# Minibinder variants against a bacterial BD-FAE-like domain-containing protein

The target is a BD-FAE-like domain-containing protein from Bacteria.

Target sequence: MRRTFTLALTVLALLAPAGAAQDKQPGASHKTEKDVPYRTGGGLTDAMRERCKLDVHYPVGATGAPVVVWFHGGGLVAGSKAVPAALANKGFVVVAANYRLAPKAKSPEYVEDAAAAVAWAFDNAETYGGSRKLVFVSGHSAGGYLTSMVGLDKRWLKAHKIDADDIAGLVPFSGQSVTHFTVRAERGIEKTRPVIDDMAPLYHVRKDAPPVLLLSGDRNKEMTGRYEETAYFWRMLKEVGHKDVELLELQGYDHGGMAEPGFPLLVRFVRDRAKAAAAK

Starting binder: NEEIIKKIREYFDEVDELNEEGKDDEKLFEKFNEFDELLAGVSRVKAQSLYMSVIEAKAILVNGDKEELDEQMELVKEYTEKAIESLENE

The two are predicted to dock like this:
Amino acid sequence: MRRTFTLALTVLALLAPAGAAQDKQPGASHKTEKDVPYRTGGGLTDAMRERCKLDVHYPVGATGAPVVVWFHGGGLVAGSKAVPAALANKGFVVVAANYRLAPKAKSPEYVEDAAAAVAWAFDNAETYGGSRKLVFVSGHSAGGYLTSMVGLDKRWLKAHKIDADDIAGLVPFSGQSVTHFTVRAERGIEKTRPVIDDMAPLYHVRKDAPPVLLLSGDRNKEMTGRYEETAYFWRMLKEVGHKDVELLELQGYDHGGMAEPGFPLLVRFVRDRAKAAAAK
Amino acid sequence: NEEIIKKIREYFDEVDELNEEGKDDEKLFEKFNEFDELLAGVSRVKAQSLYMSVIEAKAILVNGDKEELDEQMELVKEYTEKAIESLENE
Repeated sequence: MRRTFTLALTVLALLAPAGAAQDKQPGASHKTEKDVPYRTGGGLTDAMRERCKLDVHYPVGATGAPVVVWFHGGGLVAGSKAVPAALANKGFVVVAANYRLAPKAKSPEYVEDAAAAVAWAFDNAETYGGSRKLVFVSGHSAGGYLTSMVGLDKRWLKAHKIDADDIAGLVPFSGQSVTHFTVRAERGIEKTRPVIDDMAPLYHVRKDAPPVLLLSGDRNKEMTGRYEETAYFWRMLKEVGHKDVELLELQGYDHGGMAEPGFPLLVRFVRDRAKAAAAK
Repeated sequence: NEEIIKKIREYFDEVDELNEEGKDDEKLFEKFNEFDELLAGVSRVKAQSLYMSVIEAKAILVNGDKEELDEQMELVKEYTEKAIESLENE
């Protein structure tokens, strides 16, 4: 009974789930606007003008769509914005953002830029057919680190007058939960010496954080220690009383390959939460 | 698809050769940039894993050592072959 009614609603057009946040029909038109600056006004450095840009991919004519902000990986030293193919044409507003990179930038500038991009997504959600009540943040590797930092450390979005608790969900893919090794290197600390300071997501665990889906590759194939720091982050979120955190270890997948199963899990997480919001 | 497959193979061969030579990390970095730009435009799930693996190789080129990069290049090779196989089966 329960299984039949839940699954059957997805195939019957007249029984489409309630709420404007549901997927548009497969094949709905999407557009991508590239190289949109998310920092404006005076006082911008050349690095900000070059890097503080995003692409926004959106369903034409939608209202109330989920918004997914995506941060690329690359150790805070490399990488470029791109809308992941797995997120395209799903009825989401997808915001793929660049951020400044080391060594031209230094901590906390990476997180400041990530927060500015998330703030842009909150401020512009409705312009692109999204809802500011359905802003999700995600990213791979260093982008997963930024995802967790923007969501857990409320300072960065507060600078934009946004409460990080208004984020609908955080889905870091193999993100660092200790102080990032590039940040440690900036301070002359060996990459093998773990540090948990206020530039670590672990430092900022709190009961009232947004919902979190932690994705890790296989502990025997991931970067050394990545699964273990993620499991500790999951444990400490539970210990502080956070009621909405899950960890999935993607067995058989390495650091890069975990994105393959990771994207369907992100899509499901977003859709399930959008559906739950619409039911209210 | 045959043109995209050819380009994926060519870019992999170029980055693999540059890594084996070990003489010009700046040129290797630029070739990784060209490779990941191609991959960002490919709409296959297997190309997504290759894309992520190339991004990681770029980070290791900057922050890692030769042994780490050689290990990552084996993964890039594996995902290149999987991406090509996936595109051939269309």

All structures and binding outcomes here come from computation, not experiment.

## Trial 1: p.Gln48Ile and p.Ser49Asn

Both edits fall in binder helix 3, where Gln48 rests against target Pro84 and Ala85, and Ser49 grazes target Gly256, Gly257 and Glu260. The variant ranks far lower than the starting design, which remains the parent sequence. No reliable pose emerges, so the contacts cannot show which edit is responsible.

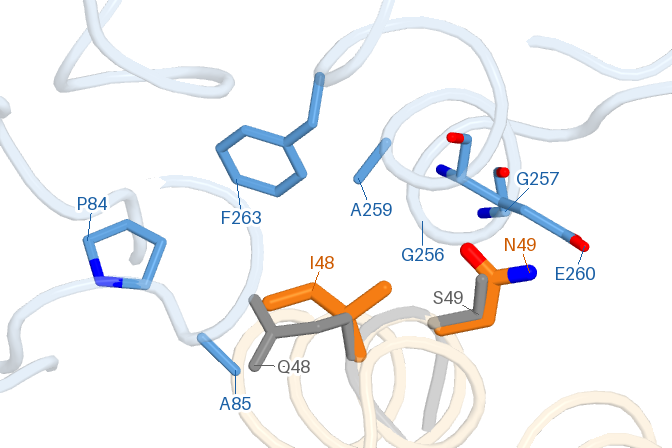
Edits p.Gln48Ile and p.Ser49Asn, overlaid on the parent pose near target Pro84, Ala85 and Glu260, with old side chains gray, new ones orange and target residues blue. Each close-up shows one of several predicted models, with close polar atoms joined by dashes; a bond that most other predictions lack is treated as absent in the text.

## Trial 2: p.Glu68Val and p.Tyr79Arg

In binder helix 4, Glu68 forms a salt bridge with target Lys191, while Tyr79 hydrogen-bonds to target Asp254 and lies against it and Gly257. Replacing them with valine and arginine gives a much poorer predicted binder, with no dependable placement. Valine cannot form a salt bridge, and flexible arginine may substitute badly for a ring, but the two effects are not separated.

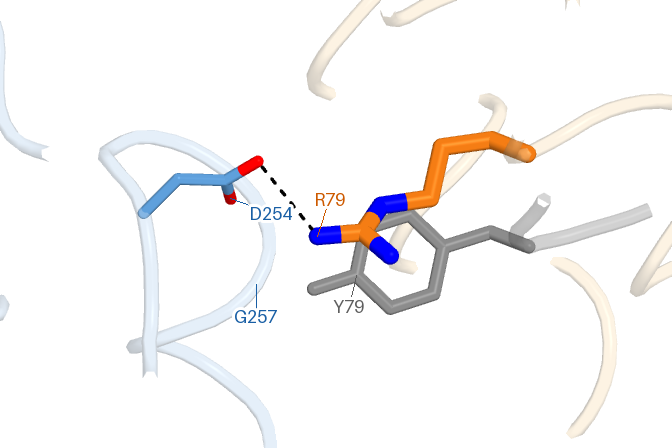
Edit p.Tyr79Arg with target Asp254 and Gly257.

## Trial 3: p.Ser49His and p.Lys58Val

Binder Ser49, at the edge of target Gly256, Gly257 and Glu260, becomes histidine, and binder Lys58, which leans on target Ala78, becomes valine. The pair is predicted to be strongly deleterious. The pose is uncertain; histidine might crowd the target's glycines, or β-branched valine might unsettle helix 3.

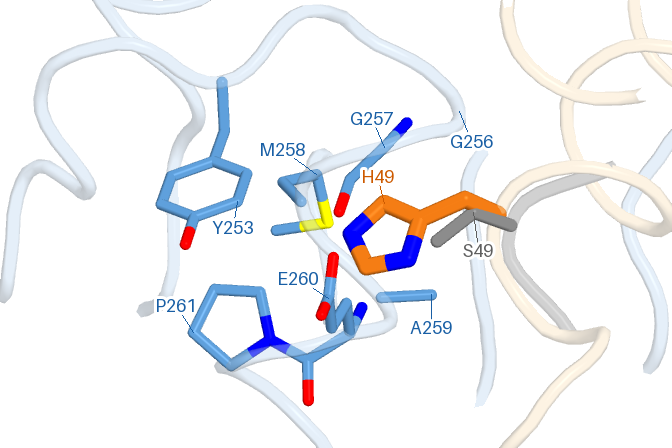
Edit p.Ser49His, overlaid on the parent pose beside target Gly256, Gly257 and Glu260.

## Trial 4: p.Ser49Thr

This edit adds a methyl group where binder Ser49 skims target Gly256, Gly257 and Glu260. It is predicted to be neutral and is not kept. Thr49 brushes the same residues, while a few contacts come and go elsewhere. A small hydroxyl-bearing side chain seems to fit here.

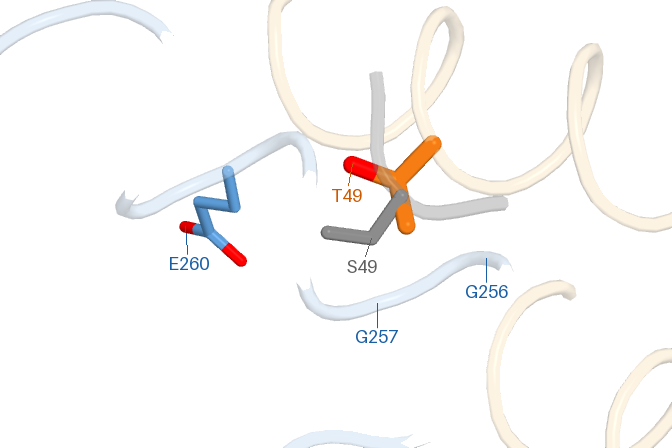
Edit p.Ser49Thr beside target Gly256, Gly257 and Glu260.

## Trial 5: p.Glu56Ala and p.Tyr79Ile

Nonpolar residues replace binder Glu56, which meets target His255 from helix 3, and binder Tyr79, the hydrogen-bond partner of target Asp254. The variant underperforms in silico by a wide margin. It adopts a different pose, with Ile79 against target Tyr253 and Ala56 just reaching target Pro264, Leu265 and Arg268. One or both original polar groups probably help position the binder.

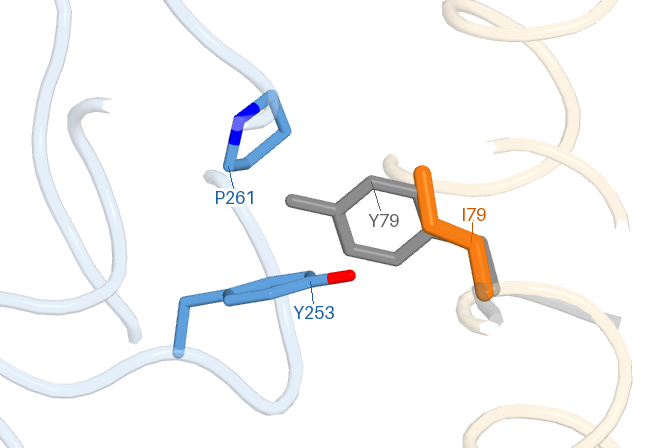
Edit p.Tyr79Ile near target Tyr253 and Pro261, with the parent overlaid on the variant's pose.

## Trial 6: p.Asn63His and p.Tyr79His

Histidine replaces both binder Asn63, which touches target Val77 and Phe181 from the end of helix 3, and binder Tyr79, beside target Asp254 and Gly257. The variant ranks higher and becomes the parent sequence.

His63 contacts target Phe181, and His79 keeps the hydrogen bond to target Asp254 without tyrosine's packing. Binder Glu56 gains target Met223, while binder Gln48 loses target Pro84. An imidazole ring may suit both the aromatic neighbor and the acidic one, though neither edit can be credited alone.

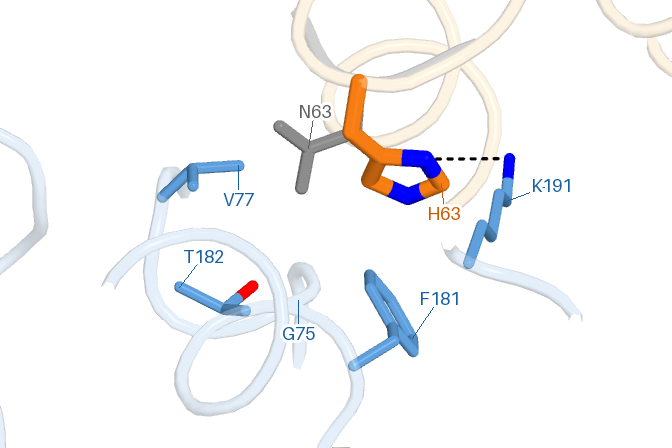
Edit p.Asn63His among target Val77, Phe181 and Thr182.

## Trial 7: p.Glu56Ile

Binder Glu56 now lies against target Met223 and His255 and hydrogen-bonds to the latter. Isoleucine here is predicted to weaken binding greatly. Ile56 touches target His140 and His255 but loses Met223 and the hydrogen bond, suggesting that this histidine-lined spot prefers a polar side chain.

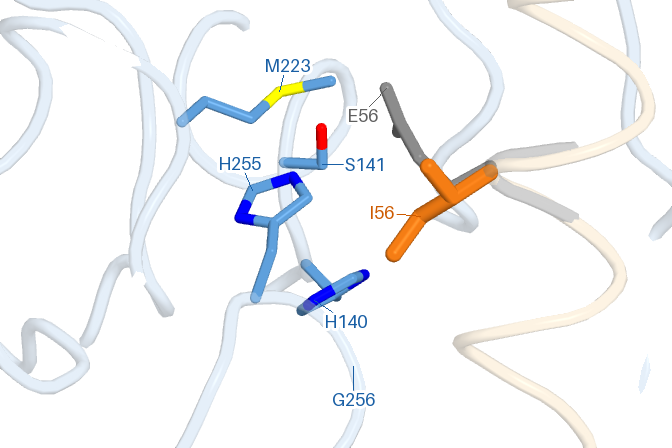
Edit p.Glu56Ile with target His140, Met223 and His255.

## Trial 8: p.Ile55Phe and p.Gly64Asp

Binder Ile55 in helix 3 sits on target Gly73, and binder Gly64, in the following loop, just reaches target Lys191. With both enlarged, the design ranks far lower. Phe55 spreads over target His72, Gly73 and Gly79. Asp64 finds no stable partner, although binder Asp65 gains a salt bridge to target Lys191. The ring may be too bulky, or the binder loop may need glycine's flexibility.

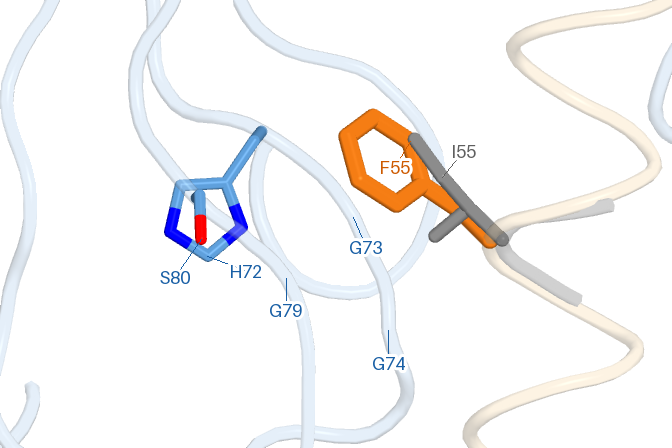
Edit p.Ile55Phe near target His72, Gly73 and Gly79.

## Trial 9: p.Ser43Trp

Binder Ser43, in the loop before helix 3, makes only glancing contact with target Ala85. The tryptophan variant is a poorer predicted binder. Trp43 lies against target Ala85 and Ala88, so the contacts alone do not explain the decline.

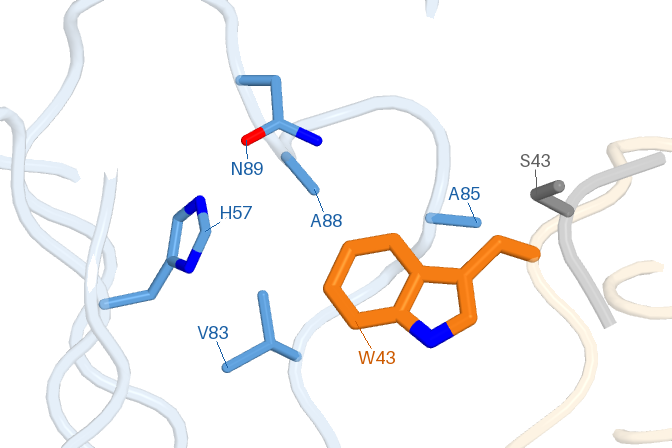
Edit p.Ser43Trp beside target Ala85 and Ala88.

## Trial 10: p.Val45Arg and p.Met52Val

In binder helix 3, Val45 touches target Glu260, and Met52 reaches among target Trp70, His140, Ala259 and Phe263. Together the edits are predicted to be highly deleterious. Arg45 contacts target Glu260 and Pro264. Val52 meets target His140, Gly256 and Ala259 but misses Trp70 and Phe263, and binder His63 loses target Phe181. Valine plausibly underfills an aromatic pocket, though arginine may also contribute.

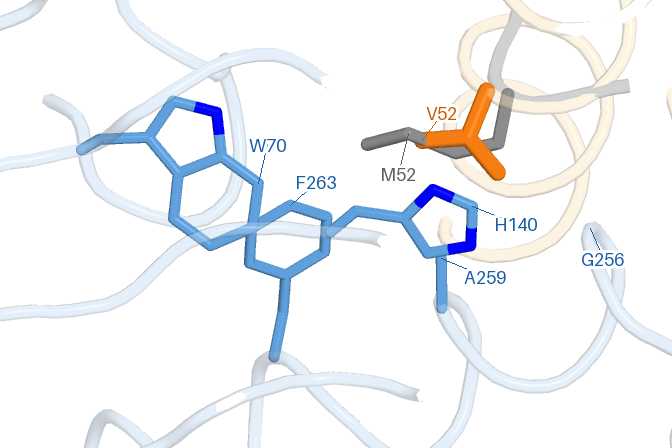
Edit p.Met52Val among target Trp70, His140, Ala259 and Phe263.

## Trial 11: p.Met52Gln and p.His79Asn

Amides replace binder Met52, in that aromatic pocket, and binder His79, which hydrogen-bonds to target Asp254. The design markedly underperforms in silico and cannot be placed with confidence. Glutamine may be too polar for the pocket, or asparagine too short for the hydrogen bond.

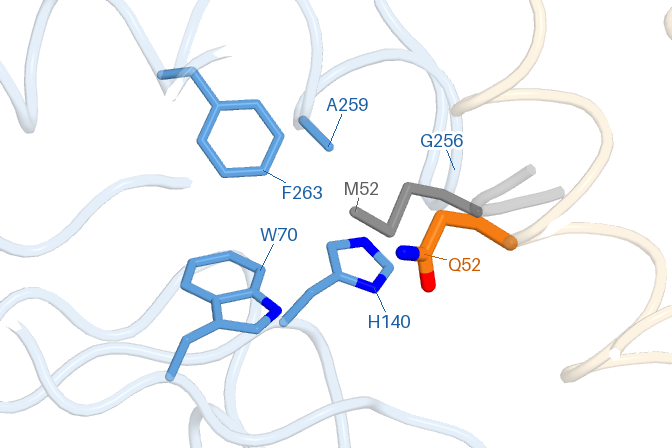
Edit p.Met52Gln with target Trp70, His140 and Phe263.

## Trial 12: p.His79Leu

Only binder His79, the partner of target Asp254, changes here. Leucine is predicted to weaken binding severely, and no trustworthy pose results. Its side chain cannot hydrogen-bond, which probably matters. Since the arginine and asparagine variants also fare poorly, albeit with second edits, the reach and shape of a polar ring may count too.

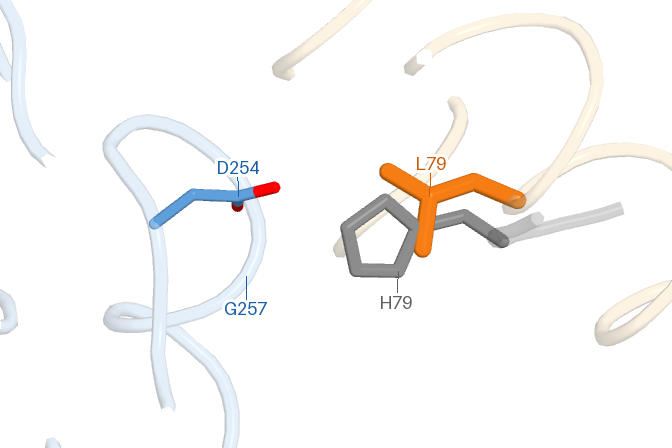
Edit p.His79Leu with target Asp254 and Gly257.

## Trial 13: p.Arg44Asn and p.Tyr51Lys

Binder loop residue Arg44 has no lasting target contact, and Tyr51 in helix 3 grazes target Ser80 and Ala82. This variant outperforms the parent sequence in silico, and both edits carry forward. Asn44 likewise lacks a stable partner, Lys51 brushes target Ala82, and binder Lys46 gains packing against target Glu260. These modest shifts do not clearly explain the gain or assign it to either edit.

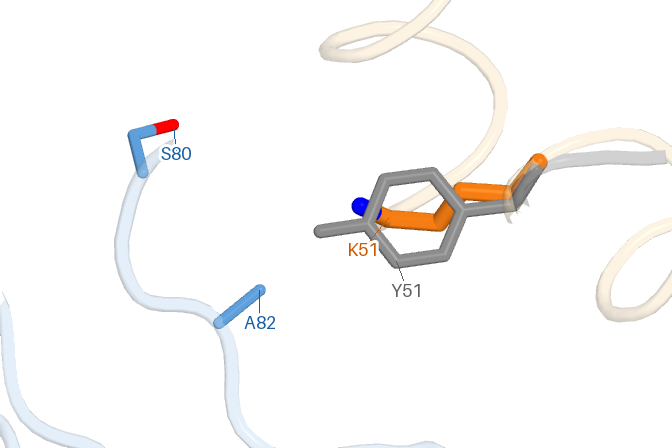
Edit p.Tyr51Lys near target Ser80 and Ala82.

## Trial 14: p.Lys58Ala

Binder Lys58, resting on target Ala78, is trimmed to alanine. The result is a better predicted binder and the new parent sequence. Ala58 only skims target Ala78, but Asn33 in binder helix 2 gains a hydrogen bond to the backbone of target Gly79, and binder Ile55 shifts from target Gly73 to Gly74 and Ala78.

A small, helix-favoring residue may let its neighbors settle against this target loop. The valine of trial 3 is bulkier, suits helices less and comes with a second edit.

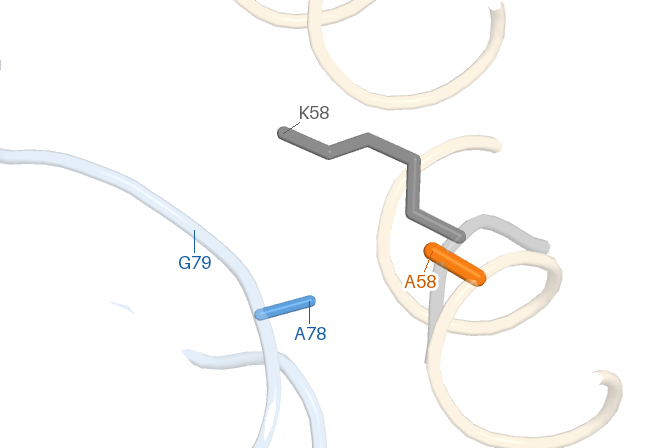
Edit p.Lys58Ala beside target Ala78 and Gly79.

## Trial 15: p.Ser49Thr and p.Glu56Asn

Binder Ser49 lightly contacts target Gly256, Gly257 and Glu260, while binder Glu56 touches target Met223 and hydrogen-bonds to target His255. The double edit ranks about level with the parent sequence and is not kept.

Thr49 rests on target Gly257 and Glu260, and Asn56 retains only packing against target His255. Binder Asp36 and Lys51 gain hydrogen bonds to target Ser80, while losses include the bond from binder Asn33 to target Gly79. These changes may cancel, and polar asparagine may suit position 56 better than isoleucine does.

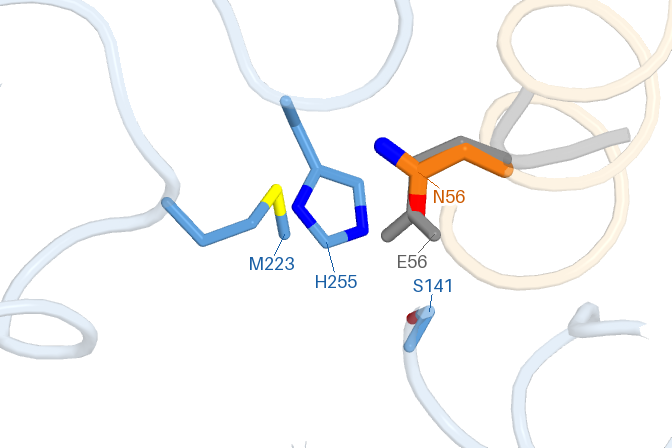
Edit p.Glu56Asn with target Ser141, Met223 and His255.

## The resulting design

The trial 14 variant is the best overall and ranks far higher than the start. It carries p.Arg44Asn, p.Tyr51Lys, p.Lys58Ala, p.Asn63His and p.Tyr79His.

Final binder: NEEIIKKIREYFDEVDELNEEGKDDEKLFEKFNEFDELLAGVSNVKAQSLKMSVIEAAAILVHGDKEELDEQMELVKEHTEKAIESLENE

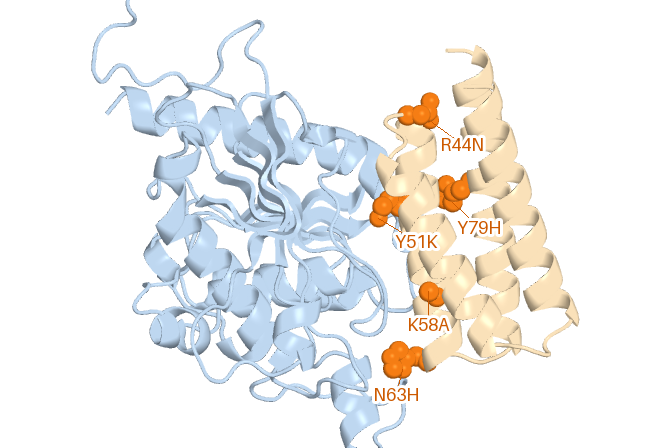
The final complex, with the target pale blue, the binder pale orange and side chains that differ from the start as orange spheres.

## What the predictions favor

Binder helix 3 carries most of the modelled interface. The predictions favor a long, nonpolar Met52 against target His140, Gly256, Ala259 and Phe263, and a polar residue at 56 facing target His255. Along the target loop from Gly74 to Gly79, they favor aliphatic Ile55, Ala59 and Val62 with a small Ala58, supported from helix 2 by Phe29 and hydrogen-bonding Asn33.

Around this core, the preferred design has a hydrogen-bonding ring at binder position 79 for target Asp254. Binder His63 meets target Val77 and Phe181 and hydrogen-bonds to target Thr182. Binder Lys46 and Glu68 form salt bridges with target Glu260 and Lys191, respectively.

Single edits argue against leucine at 79, isoleucine at 56 and tryptophan at 43. Paired edits warn, less conclusively, against a short or polar residue at 52, asparagine or histidine at 49, phenylalanine at 55, and removing the charge at 68. Added bulk that merely touches more of the target does not reliably improve predicted binding.